Engineer: The target is the DUF4097 domain-containing protein from Lactobacillus amylovorus.

Target sequence: MTIDSPERSITINGSIFNVKKLKQELIIEMPKQELKYLSIDTSNGNISADHLEVQKGKIDTSNGSINIKNLVMKNEFEIDTSNGTVKVGKTNAAGYDLSTSNGHITVEGKNKSDEFEKNTSAENVLSIDTSNGNIYVN

Starting nanobody, numbered sequentially along the chain: EVQLVESGGGLVQTGDSLRLSCAASGSIDSKDLKAWFRQAPGKQRELVARVSFFGRLKYADFAKVRFTISRDTAKQTVYLQMSSLRPEDTAVYYCAVGDGGKYYWGQGTQVTVSS

All structures and outcomes here come from computation, not from experimental measurement.

What does G101I do? This CDR3 glycine hydrogen-bonds through its backbone to target Glu123.

Analyst: The variant comes out far behind the starting design in the prediction. Ile101 only grazes Glu123, whose hydrogen bond shifts to binder Gly100, and binder Tyr103 loses its hold on target Ala122. A side chain here probably forces the loop to rearrange.

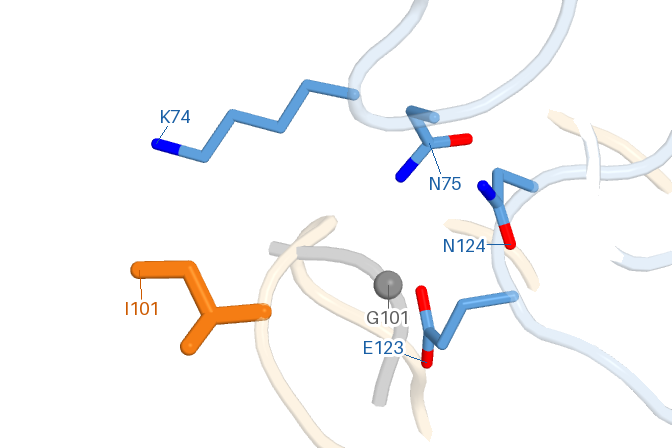
G101I, with the old residue in gray, the new one in orange, and target Lys74, Asn75, Glu123 and Asn124 in blue. The close-ups each come from a single predicted structure, whose polar contacts are dashed; the discussion ignores those that don't recur across predictions.

Engineer: In CDR2, Ser52 lies against target Glu76 and hydrogen-bonds to Glu78. How does S52W fare?

Analyst: Predicted binding is reduced. Trp52 contacts target Glu76 and Val125, and binder Arg50 and Phe54 gain some contact, but the bond to Glu78 is gone. A small hydroxyl seems to suit this acidic spot better than a bulky ring.

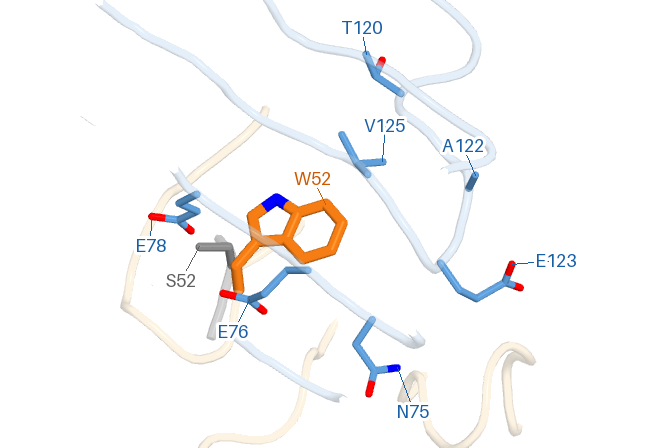
S52W beside target Glu76, Glu78 and Val125.

Engineer: What about F54K? Phe54 in CDR2 rests on target Tyr37, Lys56, Gly57, Lys58 and Glu78.

Analyst: It is far inferior by the score. The variant has no reliable modelled placement, so its contacts cannot be read. Plausibly, losing the ring and bringing a positive charge near the target's lysines are both costly.

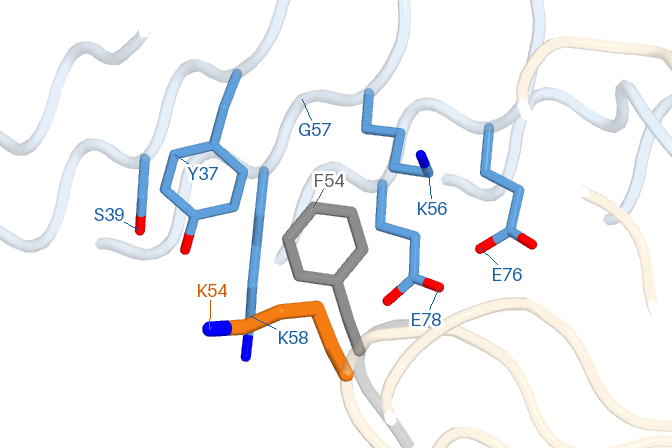
F54K laid onto the earlier design's pose, near target Tyr37, Lys56, Gly57, Lys58 and Glu78.

Engineer: Binder Phe53 touches target Tyr37 and Lys56, and its backbone hydrogen-bonds to Glu76. What happens with F53Y?

Analyst: Predicted binding is improved, and this variant becomes the running best. Tyr53 keeps those contacts, and both it and binder Phe54 now lean on target Glu76, although binder Arg56 loses its salt bridge to target Asp97. Tyrosine preserves the ring, and its hydroxyl may suit the polar surroundings, though no new hydrogen bond appears.

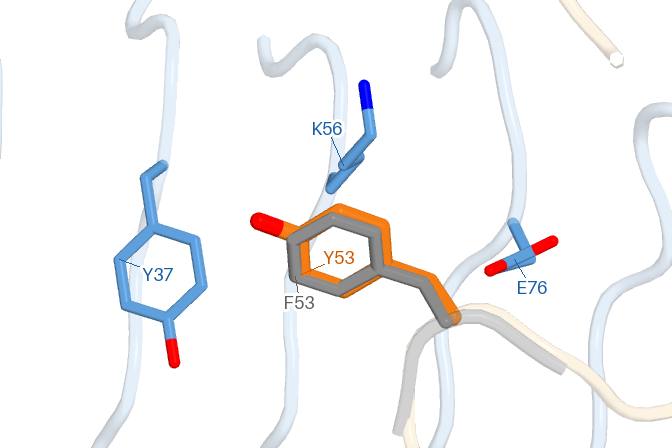
F53Y with target Tyr37, Lys56 and Glu76.

Engineer: With Tyr53 carried forward, what does K31Y do? Lys31 in CDR1 has no lasting contact with the target.

Analyst: It is predicted to diminish binding sharply. The nanobody no longer settles into a dependable position. Since the lysine holds nothing at the interface, the contacts do not explain the loss.

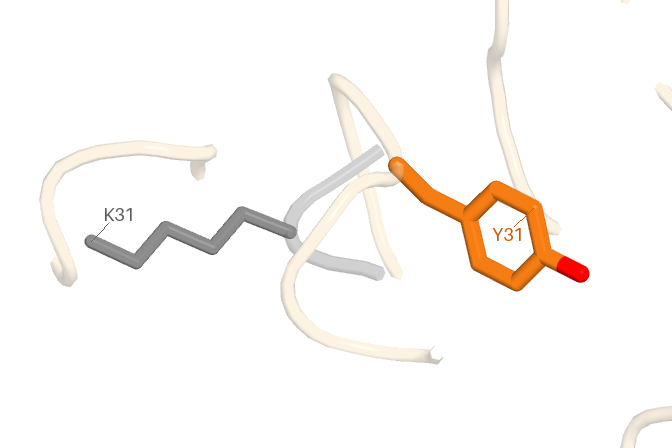
K31Y, with no target residue close enough to be drawn.

Engineer: Lys102 in CDR3 only brushes target Glu123. How does K102N compare?

Analyst: It comes out behind the running best. Asn102 brushes Glu123 just as lightly, while binder Tyr53 and Phe54 stop leaning on target Glu76. Removing a positive charge near an acidic residue may matter, but the local contacts offer little explanation.

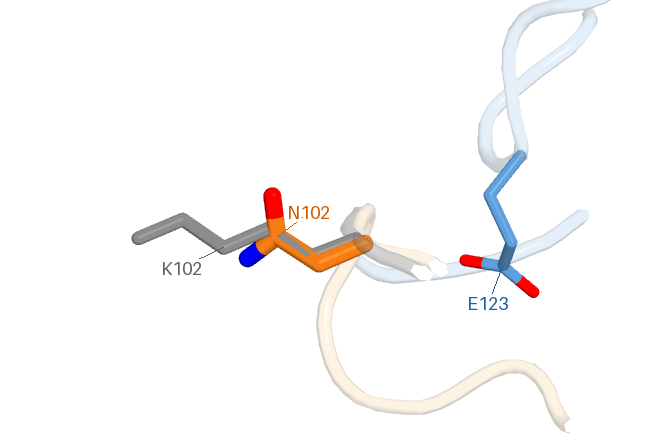
K102N next to target Glu123.

Engineer: And Y103H? Tyr103 in CDR3 hydrogen-bonds to the backbone of target Ser121 and Ala122, and lies against Ala122 and Glu123.

Analyst: Predicted binding is greatly reduced. His103 touches and hydrogen-bonds to Glu123 but lets go of Ser121 and Ala122. Binder Gly101 loses a backbone bond with target Lys74, and binder Tyr53 and Phe54 no longer rest on target Glu76. The smaller ring probably cannot span this target loop.

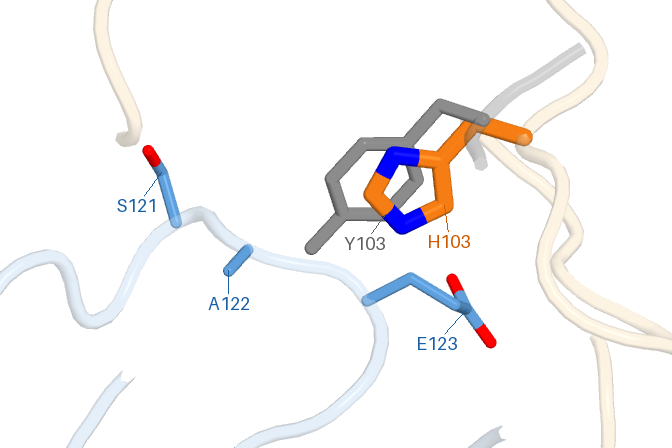
Y103H by target Ser121, Ala122 and Glu123.

Engineer: What does Y103W do to that same tyrosine's hold on target Ser121, Ala122 and Glu123?

Analyst: This variant is superior by the score and becomes the running best. Trp103 keeps the backbone bond to Ser121 and still covers Ala122 and Glu123, though without bonding to Ala122. Binder Lys34 now rests on target Glu76 in place of binder Tyr53 and Phe54, and binder Arg56 loses its salt bridge to target Asp80. The likely benefit is a broader ring that can still donate a hydrogen bond.

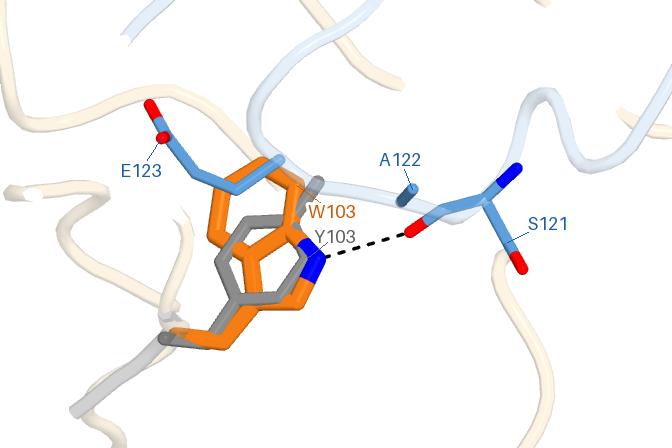
Y103W against target Ser121, Ala122 and Glu123.

Engineer: The running best now carries Tyr53 and Trp103. Its CDR1 Lys34 rests on target Glu76 and forms salt bridges with Glu76 and Glu123. What about K34S?

Analyst: The mutation is predicted to diminish binding. Ser34 makes no stable target contact, although binder Arg56 regains target Asp80. Serine presumably lacks both the length and the charge to link the glutamates.

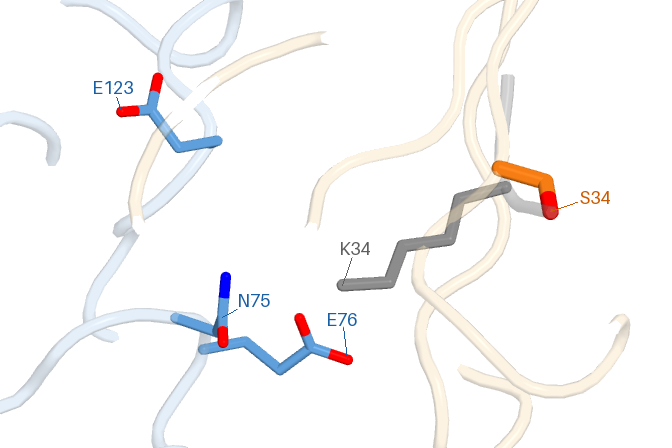
K34S with target Asn75, Glu76 and Glu123.

Engineer: Asp99 in CDR3 just skims target Asn75 and Glu123. How does D99L do?

Analyst: Predicted binding is essentially unchanged, so Asp99 stays. Leu99 skims the same residues. Swapping an acid for a hydrophobic side chain to so little effect suggests that this position contributes little.

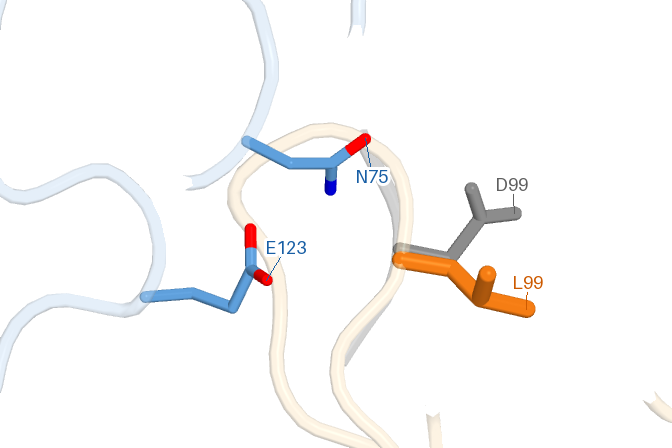
D99L near target Asn75 and Glu123.

Engineer: What does F54M give, replacing the binder ring that sits on target Tyr37, Lys56, Gly57, Lys58 and Glu78?

Analyst: It is inferior by the score. Met54 keeps most of that patch but misses Lys56. Binder Lys34 stops resting on target Glu76, while binder Arg56 regains target Asp80. A flexible hydrophobic chain seems only a partial substitute for a flat ring.

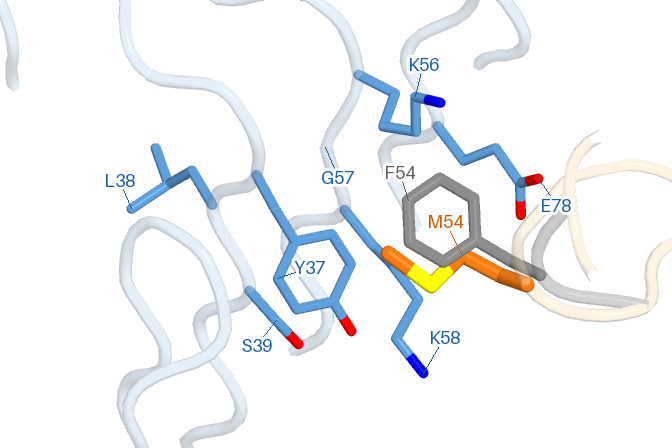
F54M among target Tyr37, Lys56, Gly57, Lys58 and Glu78.

Engineer: Gly100 in CDR3 has only glancing contact with target Lys74, Asn75 and Glu123. What is the effect of G100H?

Analyst: The variant comes out about level in the prediction and is not carried forward. His100 settles against Lys74. There appears to be room for a side chain, but the added contact brings no clear benefit.

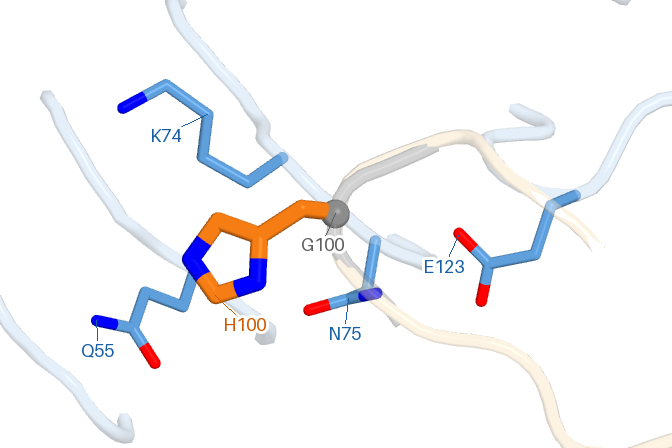
G100H alongside target Lys74, Asn75 and Glu123.

Engineer: And G101H? In the running best, the backbone of Gly101 hydrogen-bonds to target Glu123 and to the backbone of target Lys74.

Analyst: Predicted binding is reduced by a wide margin. His101 touches Lys74, but those hydrogen bonds disappear, as do the salt bridges from binder Lys34 to target Glu76 and Glu123. New contacts from binder Leu33, Phe37 and Arg50 do not compensate. As with isoleucine, the side chain probably prevents the close backbone approach that glycine allows.

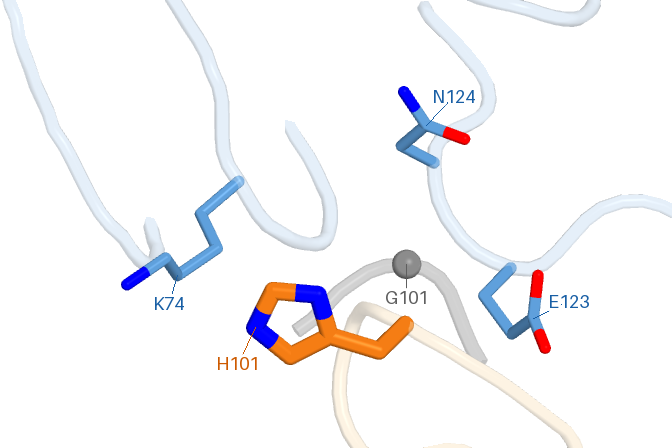
G101H with target Lys74, Glu123 and Asn124.

Engineer: Binder Trp103 bonds to the backbone of target Ser121 and covers Ala122 and Glu123. How does W103V compare?

Analyst: It falls far behind in the prediction. Val103 reaches only Glu123. Binder Lys34 loses target Glu76, and in the framework Phe37 replaces Leu47 against target Ser121. Valine is short and its side chain cannot hydrogen-bond, which points to a need for both reach and a donor.

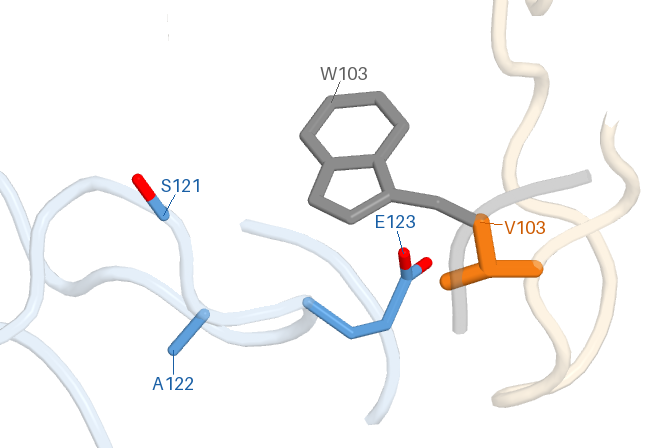
W103V beside target Ser121, Ala122 and Glu123.

Engineer: Arg56 in CDR2 lies along target Glu78 and Ser127, hydrogen-bonds to Ser127 and forms a salt bridge with Asp97. What does R56S do?

Analyst: The two designs are about equal by the score, and Arg56 is kept. Ser56 trades those contacts for a hydrogen bond to Glu78. That bond may compensate, or the arginine's interactions may be worth little once the cost of ordering and dehydrating its long side chain is paid.

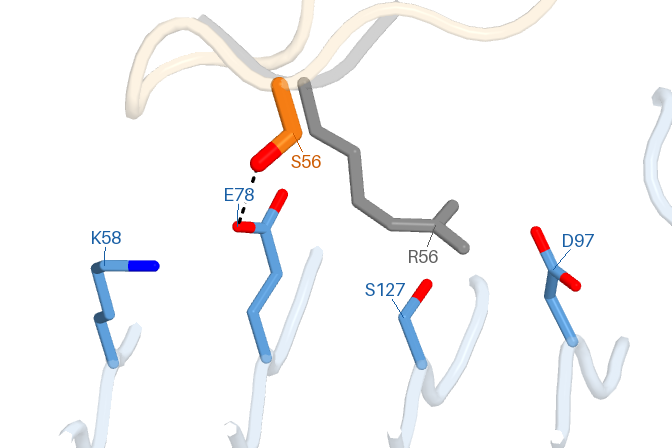
R56S near target Glu78, Asp97 and Ser127.

Engineer: What about K34M, at the binder lysine that pairs with target Glu76 and Glu123?

Analyst: Predicted binding is reduced. Met34 finds no lasting contact. Salt bridges also break between binder Asp32 and target Lys56 and between binder Arg50 and target Glu76, despite new contacts from binder Leu33 and Arg50. Methionine is nearly as long as lysine, so together with serine it suggests that the charge is what matters.

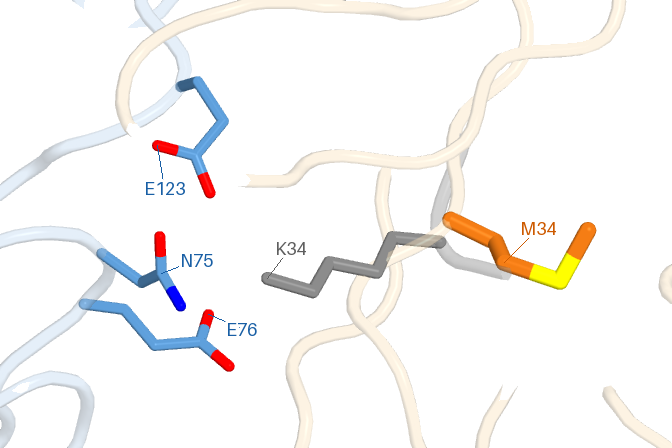
K34M by target Asn75, Glu76 and Glu123.

Engineer: Arg50 in CDR2 forms a salt bridge with target Glu76 and hydrogen-bonds to the backbone of Thr120, Ala122 and Glu123. How does R50F fare?

Analyst: It is predicted to diminish binding greatly. Phe50 scarcely reaches Glu76, and a new salt bridge from binder Arg56 to target Glu78 does not make up the difference. The likely cause is that a phenyl ring offers neither a charge for the glutamate nor donors for backbone carbonyls.

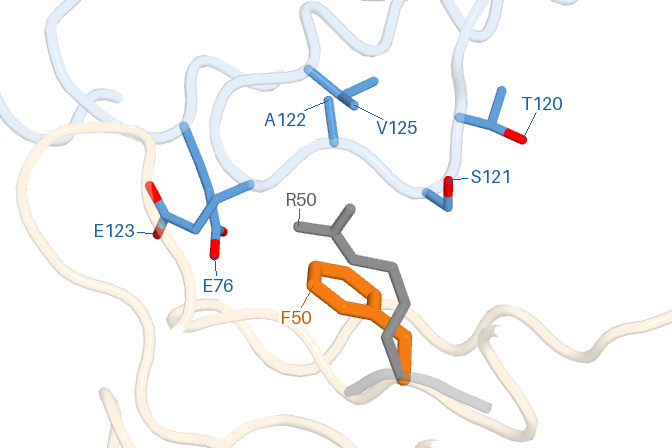
R50F with target Glu76, Thr120, Ala122 and Glu123.

Engineer: And F54V, where binder Phe54 spans target Tyr37, Lys56, Gly57, Lys58 and Glu78?

Analyst: That variant is far inferior by the score. Val54 retains only target Lys58 and Glu78. Methionine covers more of the patch and costs less, which suggests that broad hydrophobic coverage is what counts here.

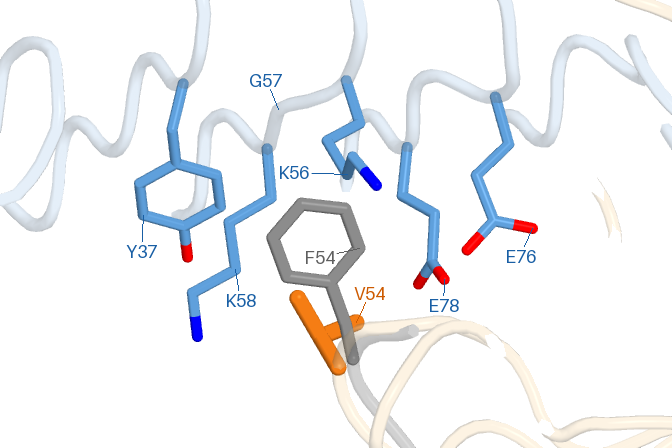
F54V facing target Tyr37, Lys56, Gly57, Lys58 and Glu78.

Engineer: Which design is the best overall?

Analyst: The one carrying F53Y and Y103W. It comes out far ahead of the starting nanobody in the prediction, and its interface is modelled with confidence.

Final sequence: EVQLVESGGGLVQTGDSLRLSCAASGSIDSKDLKAWFRQAPGKQRELVARVSYFGRLKYADFAKVRFTISRDTAKQTVYLQMSSLRPEDTAVYYCAVGDGGKWYWGQGTQVTVSS

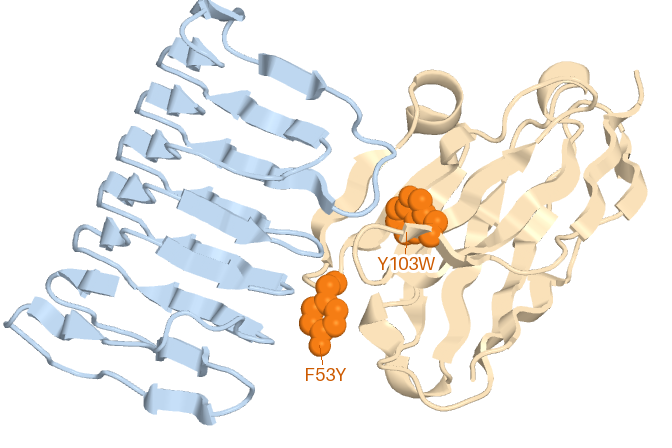
The whole final complex, with the target in pale blue, the binder in pale orange and the side chains from F53Y and Y103W as orange spheres.

Engineer: What does this target want from a binder?

Analyst: The predictions favor large aromatic side chains on two patches. Binder Tyr53 and Phe54 cover the area around target Tyr37 and Lys56, while binder Trp103 lies along the target loop from Ser121 to Glu123 and donates a hydrogen bond to its backbone. They also favor positive charges at binder Lys34 and Arg50, which engage target Glu76 and that same loop, a small polar Ser52 facing target Glu78, and glycine at binder position 101 for backbone hydrogen bonding.

Binder positions 56, 99 and 100 tolerate the mutations tried, with no predicted gain. The predictions argue against shrinking the binder's side chains at 54 or 103, putting lysine at 54, removing the charge at 34 or 50, and adding bulk at 52 or 101. They also favor keeping binder Lys31 and Lys102, so a residue with little target contact is not necessarily free to change.